Nanobody design against hydrogenase maturation factor HypA

The target was HypA from Deinococcus: MYEASIALSLLDVASEVLREHGAARASALTVRVGQWSSVAPEALTAAFPACAAGTGLEGARLSVVTVPGVGECPAHGRVTLDVTRGLRCPECGAPTPTLVQGNALELDELELAEPDLEDV

Starting nanobody, numbered sequentially rather than by an antibody scheme: EVQLVESGGGVVQPGGSLRLSCAASGFAFSASNLYWYRQAAGIERELIASIESDGRTRYVKSVKGRFTISRDNSENTMYLQMNSLRAEDTGLYYCATYPSLTRVRLSESHWGQGTLVTVSS

Folding the sequences together gives this model.
């Protein structure tokens, strides 16, 4: 499933952060989902618990933040795009074929458990 | 603003000693748990020692018996005494505190400059 594959990729990144900080678990994560990324936030949220099972992210709260698309208009500079109108400036209708944001999915923030070492 | 500044690194021969310092500000130092990490070239940063607010210390096996973590709450300073140094101890050493470790924003650096320890034969 597409969203499950994405959730696994996010978990790989999150697990690396856990290792780098010496943390065994995370309690929360925030993911930024671009409106033009073709990822449905609800489907990602539904797939995440099953993908996180057995990892340091099991039981973590997932927060999804939607990121609007931004294109460049020759006349208006950077403009926020309307997903219903395609890649076009909302002010003048000029094509904006390149997105400067809103086409990606990114892990934004983690809340980690405090690092712990085994007492010897 | 939480600030932690490492110092005391240098070049030593195998078997030598160094004492690292971590000067801290911007948080309740005496109530906080504190940590030493190190990073050798080409590998991930690793947690090597911790000291709790009550003074309890913990170490990874590779440094236990050779390194001693300590804290001076009156000076807001943590130390790492490193004895019997080996070539594999070479790396950048970082200090950290609990608040700065638990909310990780991936767009930001959460690590200071570190202090370089070089153990050369």
């Amino acid at each position: 499933m597409y969203e499950a594959s994405i959730a696994l990729s996010l978990l790989d990144v999150a697990s690396e952060v856990l290792r780098e900080h010496g943390a065994a678990r995370a309690s929360a994560l925030t993911v930024r989902v671009g409106q033009w990324s073709s990822v449905a936030p609800e489907a990602l949220t539904a797939a995440f618990p099953a993908c996180a099972a057995g990892t340091g992210l099991e039981g973590a709260r997932l927060s999804v933040v939607t990121v609007p698309g931004v294109g460049e208009c020759p006349a208006h500079g950077r403009v926020t795009l309307d997903v219903t109108r395609g890649l076009r400036c909302p002010e003048c209708g000029a094509p904006t074929p390149t997105l400067v944001q809103g086409n990606a999915l990114e892990l934004d923030e983690l809340e980690l458990a405090e690092p712990d070492l085994e007492d010897v | 603003e939480v600030q932690l500044v490492e110092s005391g690194g240098g070049v030593v021969q195998p078997g030598g000693s160094l004492r690292l310092s971590c000067a801290a500000s911007g948080f309740a130092f005496s109530a906080s748990n504190l940590y030493w990490y190190r990073q050798a070239a080409g590998i991930e940063r690793e947690l090597i020692a911790s000291i709790e607010s009550d003074g309890r210390t913990r170490y990874v096996k590779s440094v236990k018996g050779r390194f001693t973590i300590s804290r001076d709450n009156s000076e807001n300073t943590m130390y790492l005494q490193m004895n019997s140094l080996r070539a594999e101890d070479t790396g950048l050493y970082y200090c950290a505190t609990y608040p700065s470790l638990t909310r990780v924003r991936l767009s930001e650096s959460h690590w200071g400059q570190g202090t370089l320890v070089t153990v050369s034969s």

All structures and binding outcomes here were computed, and none was checked by experiment.

1. L101Y+V104R was predicted to impair binding severely. In the starting design, the first template, CDR3 residue Leu101 rested on target Pro115, while Val104 sat against target Val17, His21 and Leu112. The variant could not be placed reliably on HypA. A charge in that largely nonpolar patch was a plausible cause, although the tyrosine may have contributed.

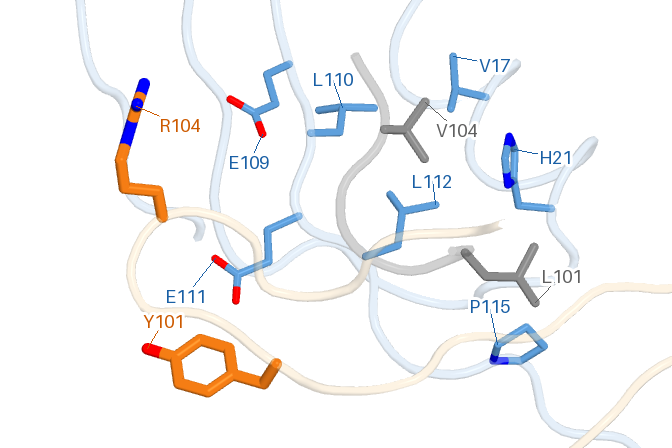
L101Y+V104R overlaid on the template's pose, with old side chains gray, new ones orange, and target residues including Val17, His21, Leu112 and Pro115 blue. Throughout, dashed lines are the polar contacts of just the one model drawn; the description keeps to bonds found in a majority of the models.

2. N33D alone was predicted to impair binding sharply. Asn33 in CDR1 had donated a hydrogen bond to target Glu114, and no dependable pose emerged with aspartate. Although similar in shape, aspartate lacks the amide donor and probably repelled the glutamate.

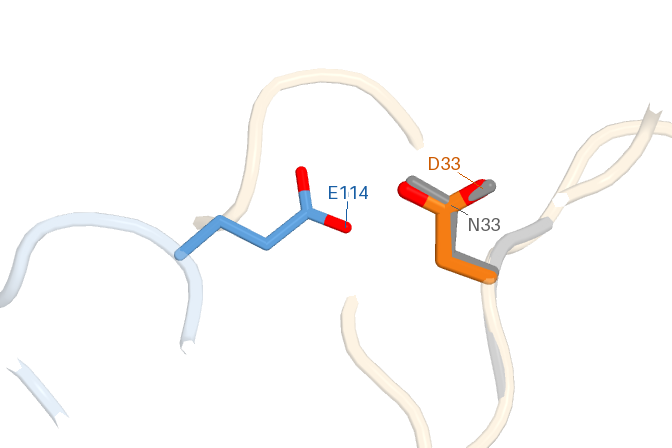
N33D overlaid on the template's pose beside target Glu114.

3. N33R+T102F greatly impaired predicted binding. Binder Asn33 had bonded to target Glu114, and Thr102 in CDR3 had paired its backbone with target Leu112. The variant's placement was uncertain. Arginine offered a charge complementary to Glu114, but either enlarged side chain may have been too bulky.

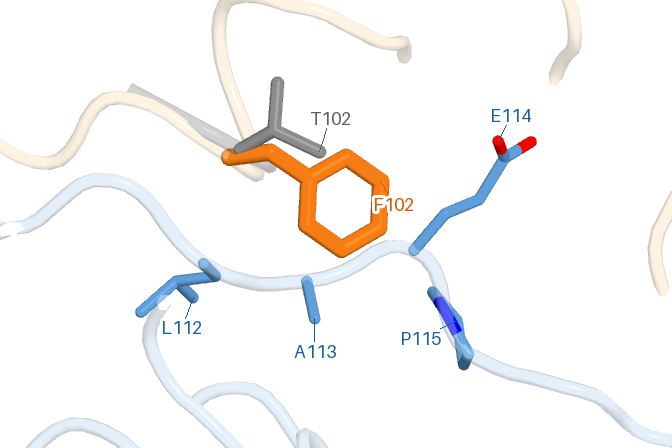
T102F with target Leu112, Ala113, Glu114 and Pro115.

4. For N33Y+V104N, the prediction was heavily impaired binding. No convincing complex was modelled. Tyrosine replaced the amide facing target Glu114, while asparagine put a polar group where valine had met target Val17 and Leu112. Either mutation could have been responsible.

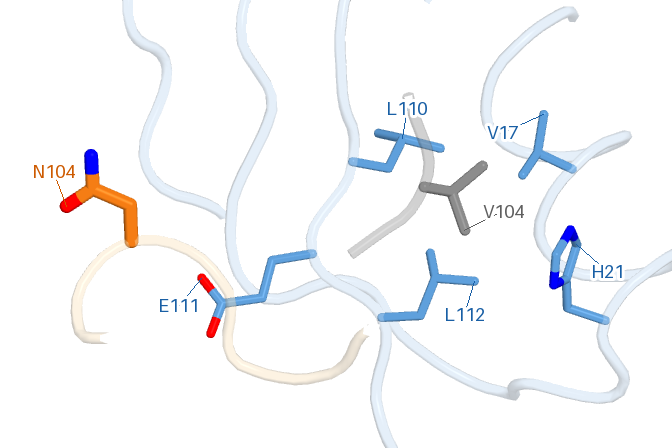
V104N superimposed on the template's pose near target Val17, His21 and Leu112.

5. N33S+S50G was predicted to impair binding. The shorter Ser33 only grazed target Glu114, losing the hydrogen bond, and binder Tyr35 stopped packing against that glutamate. Position 50 in CDR2 hardly reached target Leu117 before or after, so the losses around Glu114 seemed the likelier explanation.

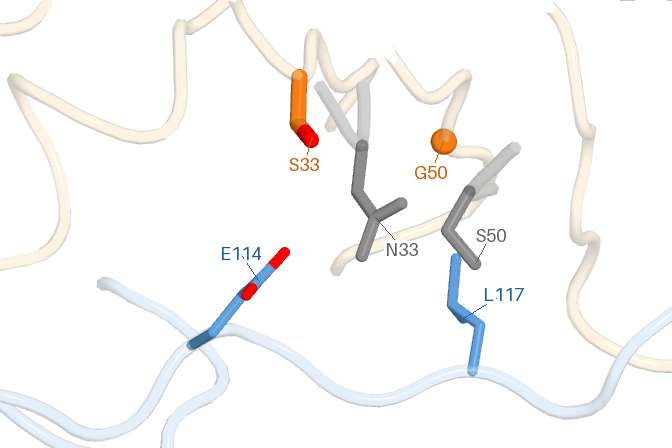
N33S+S50G with target Glu114 and Leu117.

6. L101E+T102I was expected to impair binding greatly. The template's Leu101 had lain against target Pro115 and its Thr102 had bonded to the backbone of target Leu112, but the variant had no trustworthy pose. Glutamate may have been unwelcome near HypA's acidic tail, or isoleucine may have crowded the backbone pairing.

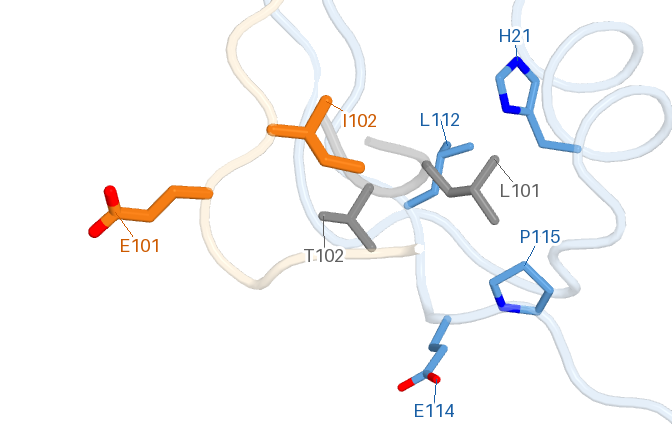
L101E+T102I laid over the template's pose near target Leu112, Glu114 and Pro115.

7. Predicted binding was severely impaired by R103L+V104L. The first mutation removed the charge behind a CDR3 salt bridge to target Glu109, and the second reshaped the side chain facing target Val17, His21 and Leu112. Their effects could not be separated, and no reliable pose was found. The starting design remained the template.

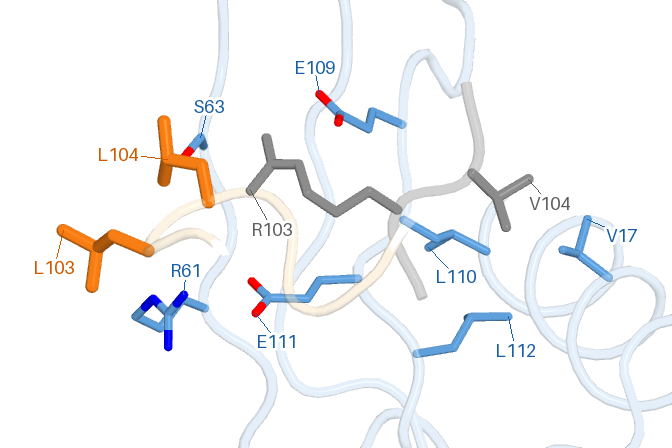
R103L+V104L overlaid on the template's pose near target Val17, Glu109 and Leu112.

8. Y98H+V104I was predicted to improve binding. In CDR3, Tyr98 had touched target Glu114, whereas His98 met target His21. Ile104 lost target Val17 but kept His21, Leu112 and the backbone bond to Leu110. Binder Asn33 and Tyr35 gave up their hydrogen bonds to Glu114, while binder Leu47 reached target Pro115 and binder Tyr59 engaged target Glu118 and Val120. The longer hold on the tail may have outweighed the losses. Both mutations entered the template.

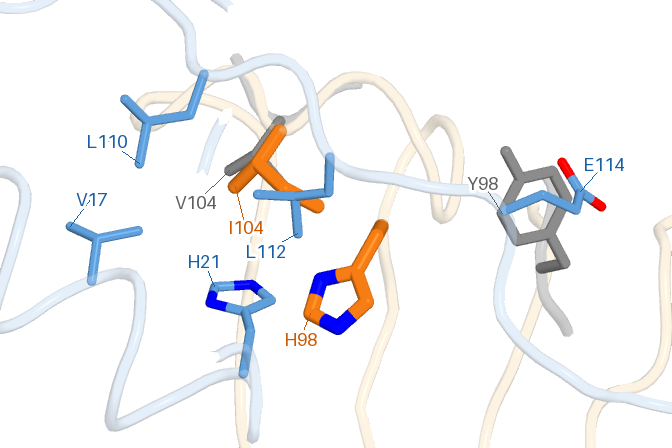
Y98H+V104I with target Val17, His21, Leu110, Leu112 and Glu114.

9. I104L+S109A was predicted to impair binding drastically. Binder Ile104 had fitted against target His21 and Leu112, while Ser109 in CDR3 had only brushed His21. The variant could not be positioned with confidence. This second setback with Leu104 suggested that shape mattered as well as hydrophobicity, though leucine was never tested alone.

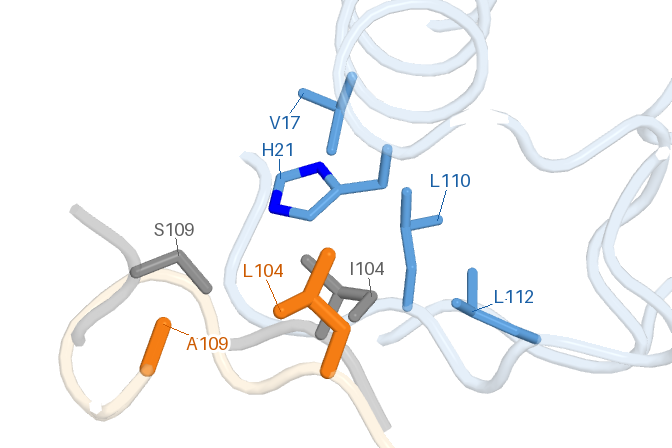
I104L+S109A near target Val17, His21, Leu110 and Leu112.

10. T102G impaired predicted binding. Glycine preserved the backbone hydrogen bond to target Leu112 but lost threonine's packing against target Glu114. It may also have loosened CDR3 where the loop needed to lie along the target's strand.

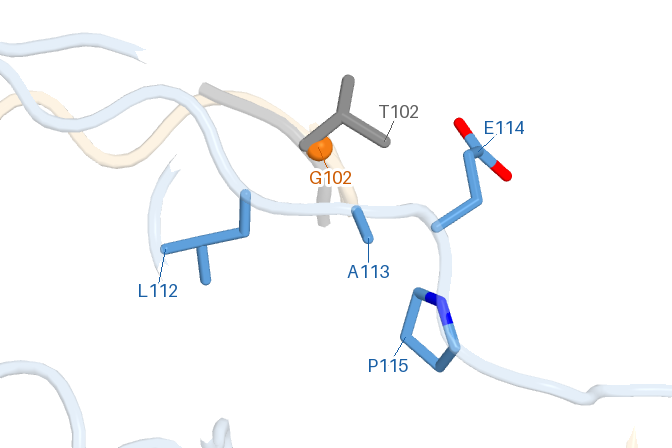
T102G alongside target Leu112 through Pro115.

11. With Y59V, binding was predicted to improve. Like tyrosine, valine at this CDR2 position paired its backbone with target Glu118 and touched target Val120. The only new contact lay elsewhere, between binder Leu101 and target Leu117, so the contacts did not clearly explain the gain. Valine's preference for an extended backbone may have helped. The mutation was carried forward.

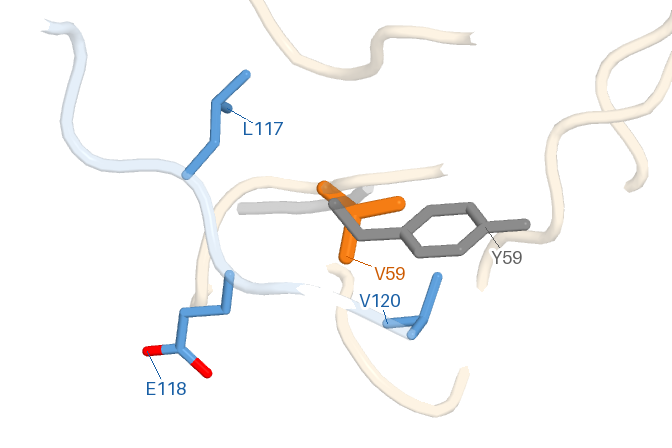
Y59V with target Leu117, Glu118 and Val120.

12. L101P+I104W was predicted to improve binding. Pro101 kept target Pro115 but let go of Leu117. Trp104 retained target His21 and the Leu110 backbone bond, and traded Leu112 for Val17 and the strand from Leu107 to Leu110. Binder His98 also gained a hydrogen bond to His21. The broad indole plausibly filled the space between helix and strand, while proline may have stiffened the loop, but neither effect was isolated. This variant became the template.

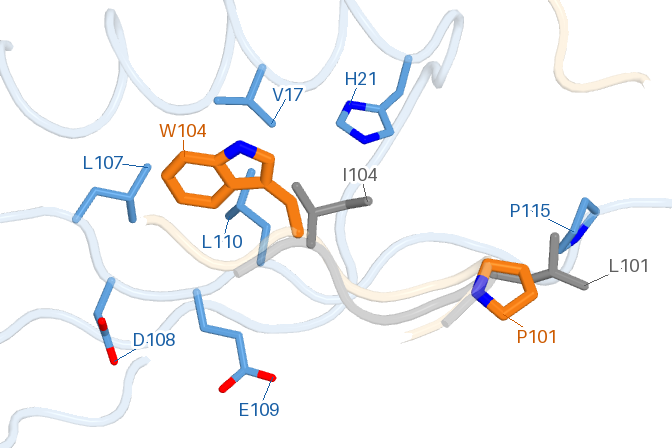
L101P+I104W with target Val17, His21, Leu107 through Leu110, and Pro115.

13. T57M left predicted binding essentially unchanged. This CDR2 position kept its backbone bond to target Val120, and methionine added packing there. Binder Arg45 gained packing against target Glu20, but binder Lys64 lost its contact with Val120, so the changes may have cancelled out. The template kept Thr57.

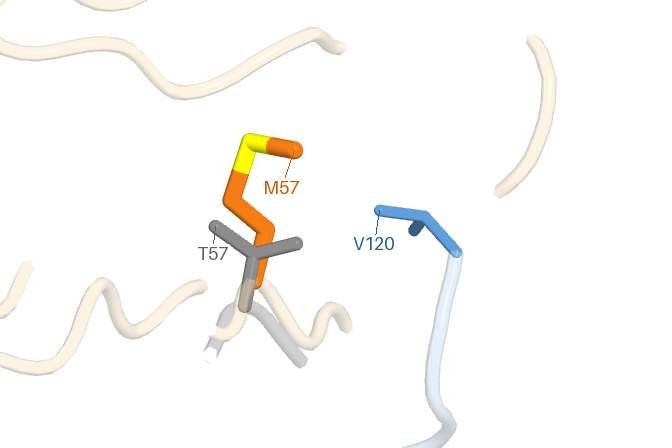
T57M beside target Val120.

14. R56Y+W104F was predicted to impair binding by a wide margin. In CDR2, Tyr56 replaced a salt bridge to target Asp119 with a hydrogen bond and packing. Phe104 touched target His21 and Leu112 and kept its backbone bond, but lost tryptophan's packing across Val17 and Leu107 to Leu110. Binder Tyr37 also lost its packing against His21, and His98 its hydrogen bond. Both the missing charge and the smaller ring could have mattered.

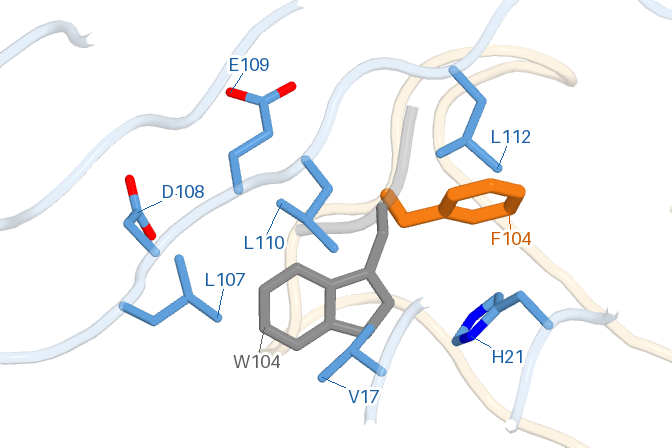
W104F with target Val17, His21, Leu107 through Leu110, and Leu112.

15. Binding was predicted to stay about the same with T102A. Alanine maintained the backbone bond to target Leu112 and, unlike glycine earlier, the packing against target Glu114, suggesting that a small side chain sufficed. Binder Pro101 gained target Leu117, while binder His98 lost its hydrogen bond to target His21. The mutation was not kept.

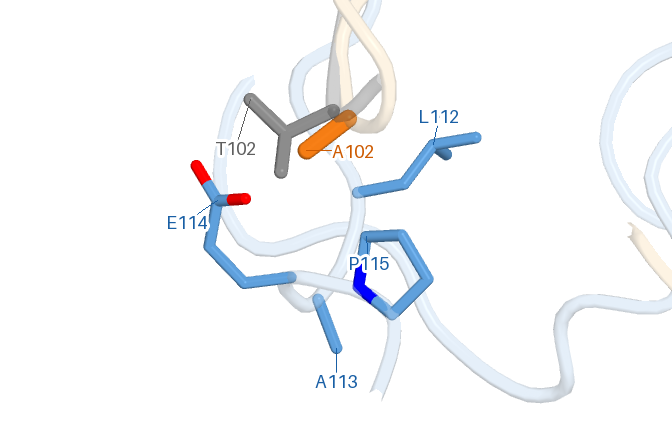
T102A alongside target Leu112 through Pro115.

The best design was variant 12, carrying Y59V+Y98H+L101P+V104W relative to the start. Its interface was modelled with confidence, and its predicted binding was greatly improved.

Final sequence: EVQLVESGGGVVQPGGSLRLSCAASGFAFSASNLYWYRQAAGIERELIASIESDGRTRVVKSVKGRFTISRDNSENTMYLQMNSLRAEDTGLYYCATHPSPTRWRLSESHWGQGTLVTVSS

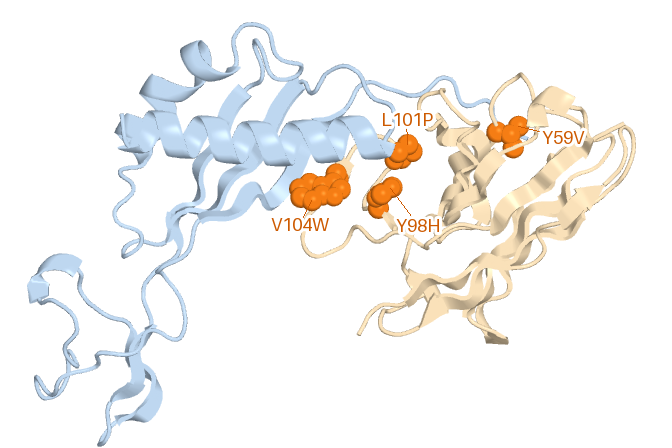
The final complex, with HypA pale blue, the nanobody pale orange, and side chains that differ from the start as orange spheres.

The predictions favored a CDR3 running along HypA's last strand, with binder positions 102, 104 and 106 making backbone bonds to target Leu112, Leu110 and Asp108, respectively. The best combination had tryptophan at 104, spanning that strand and the helix bearing target Val17 and His21, together with proline at 101 against target Pro115. Position 102 suited a small side chain, threonine or alanine. Binder Tyr37, His98 and Trp111 gathered their rings around target His21.

The favored design also held the target's tail, through backbone bonds from binder positions 57 and 59 and nonpolar packing from binder Leu47. Valine was preferred to tyrosine at 59. Positive side chains matched HypA's acidic residues: binder Arg103 and Arg105 paired with Glu109, Arg56 with Asp119, and Lys64 with Glu118.

The predictions argued most directly against glycine at binder position 102 and aspartate at 33, where every replacement was tested while Asn33 still bonded to target Glu114. Other warnings came only from paired mutations and were less certain: arginine, asparagine, leucine or phenylalanine at 104, bulky residues at 102, tyrosine or glutamate at 101, other substitutions at 33, and removal of Arg56 or Arg103.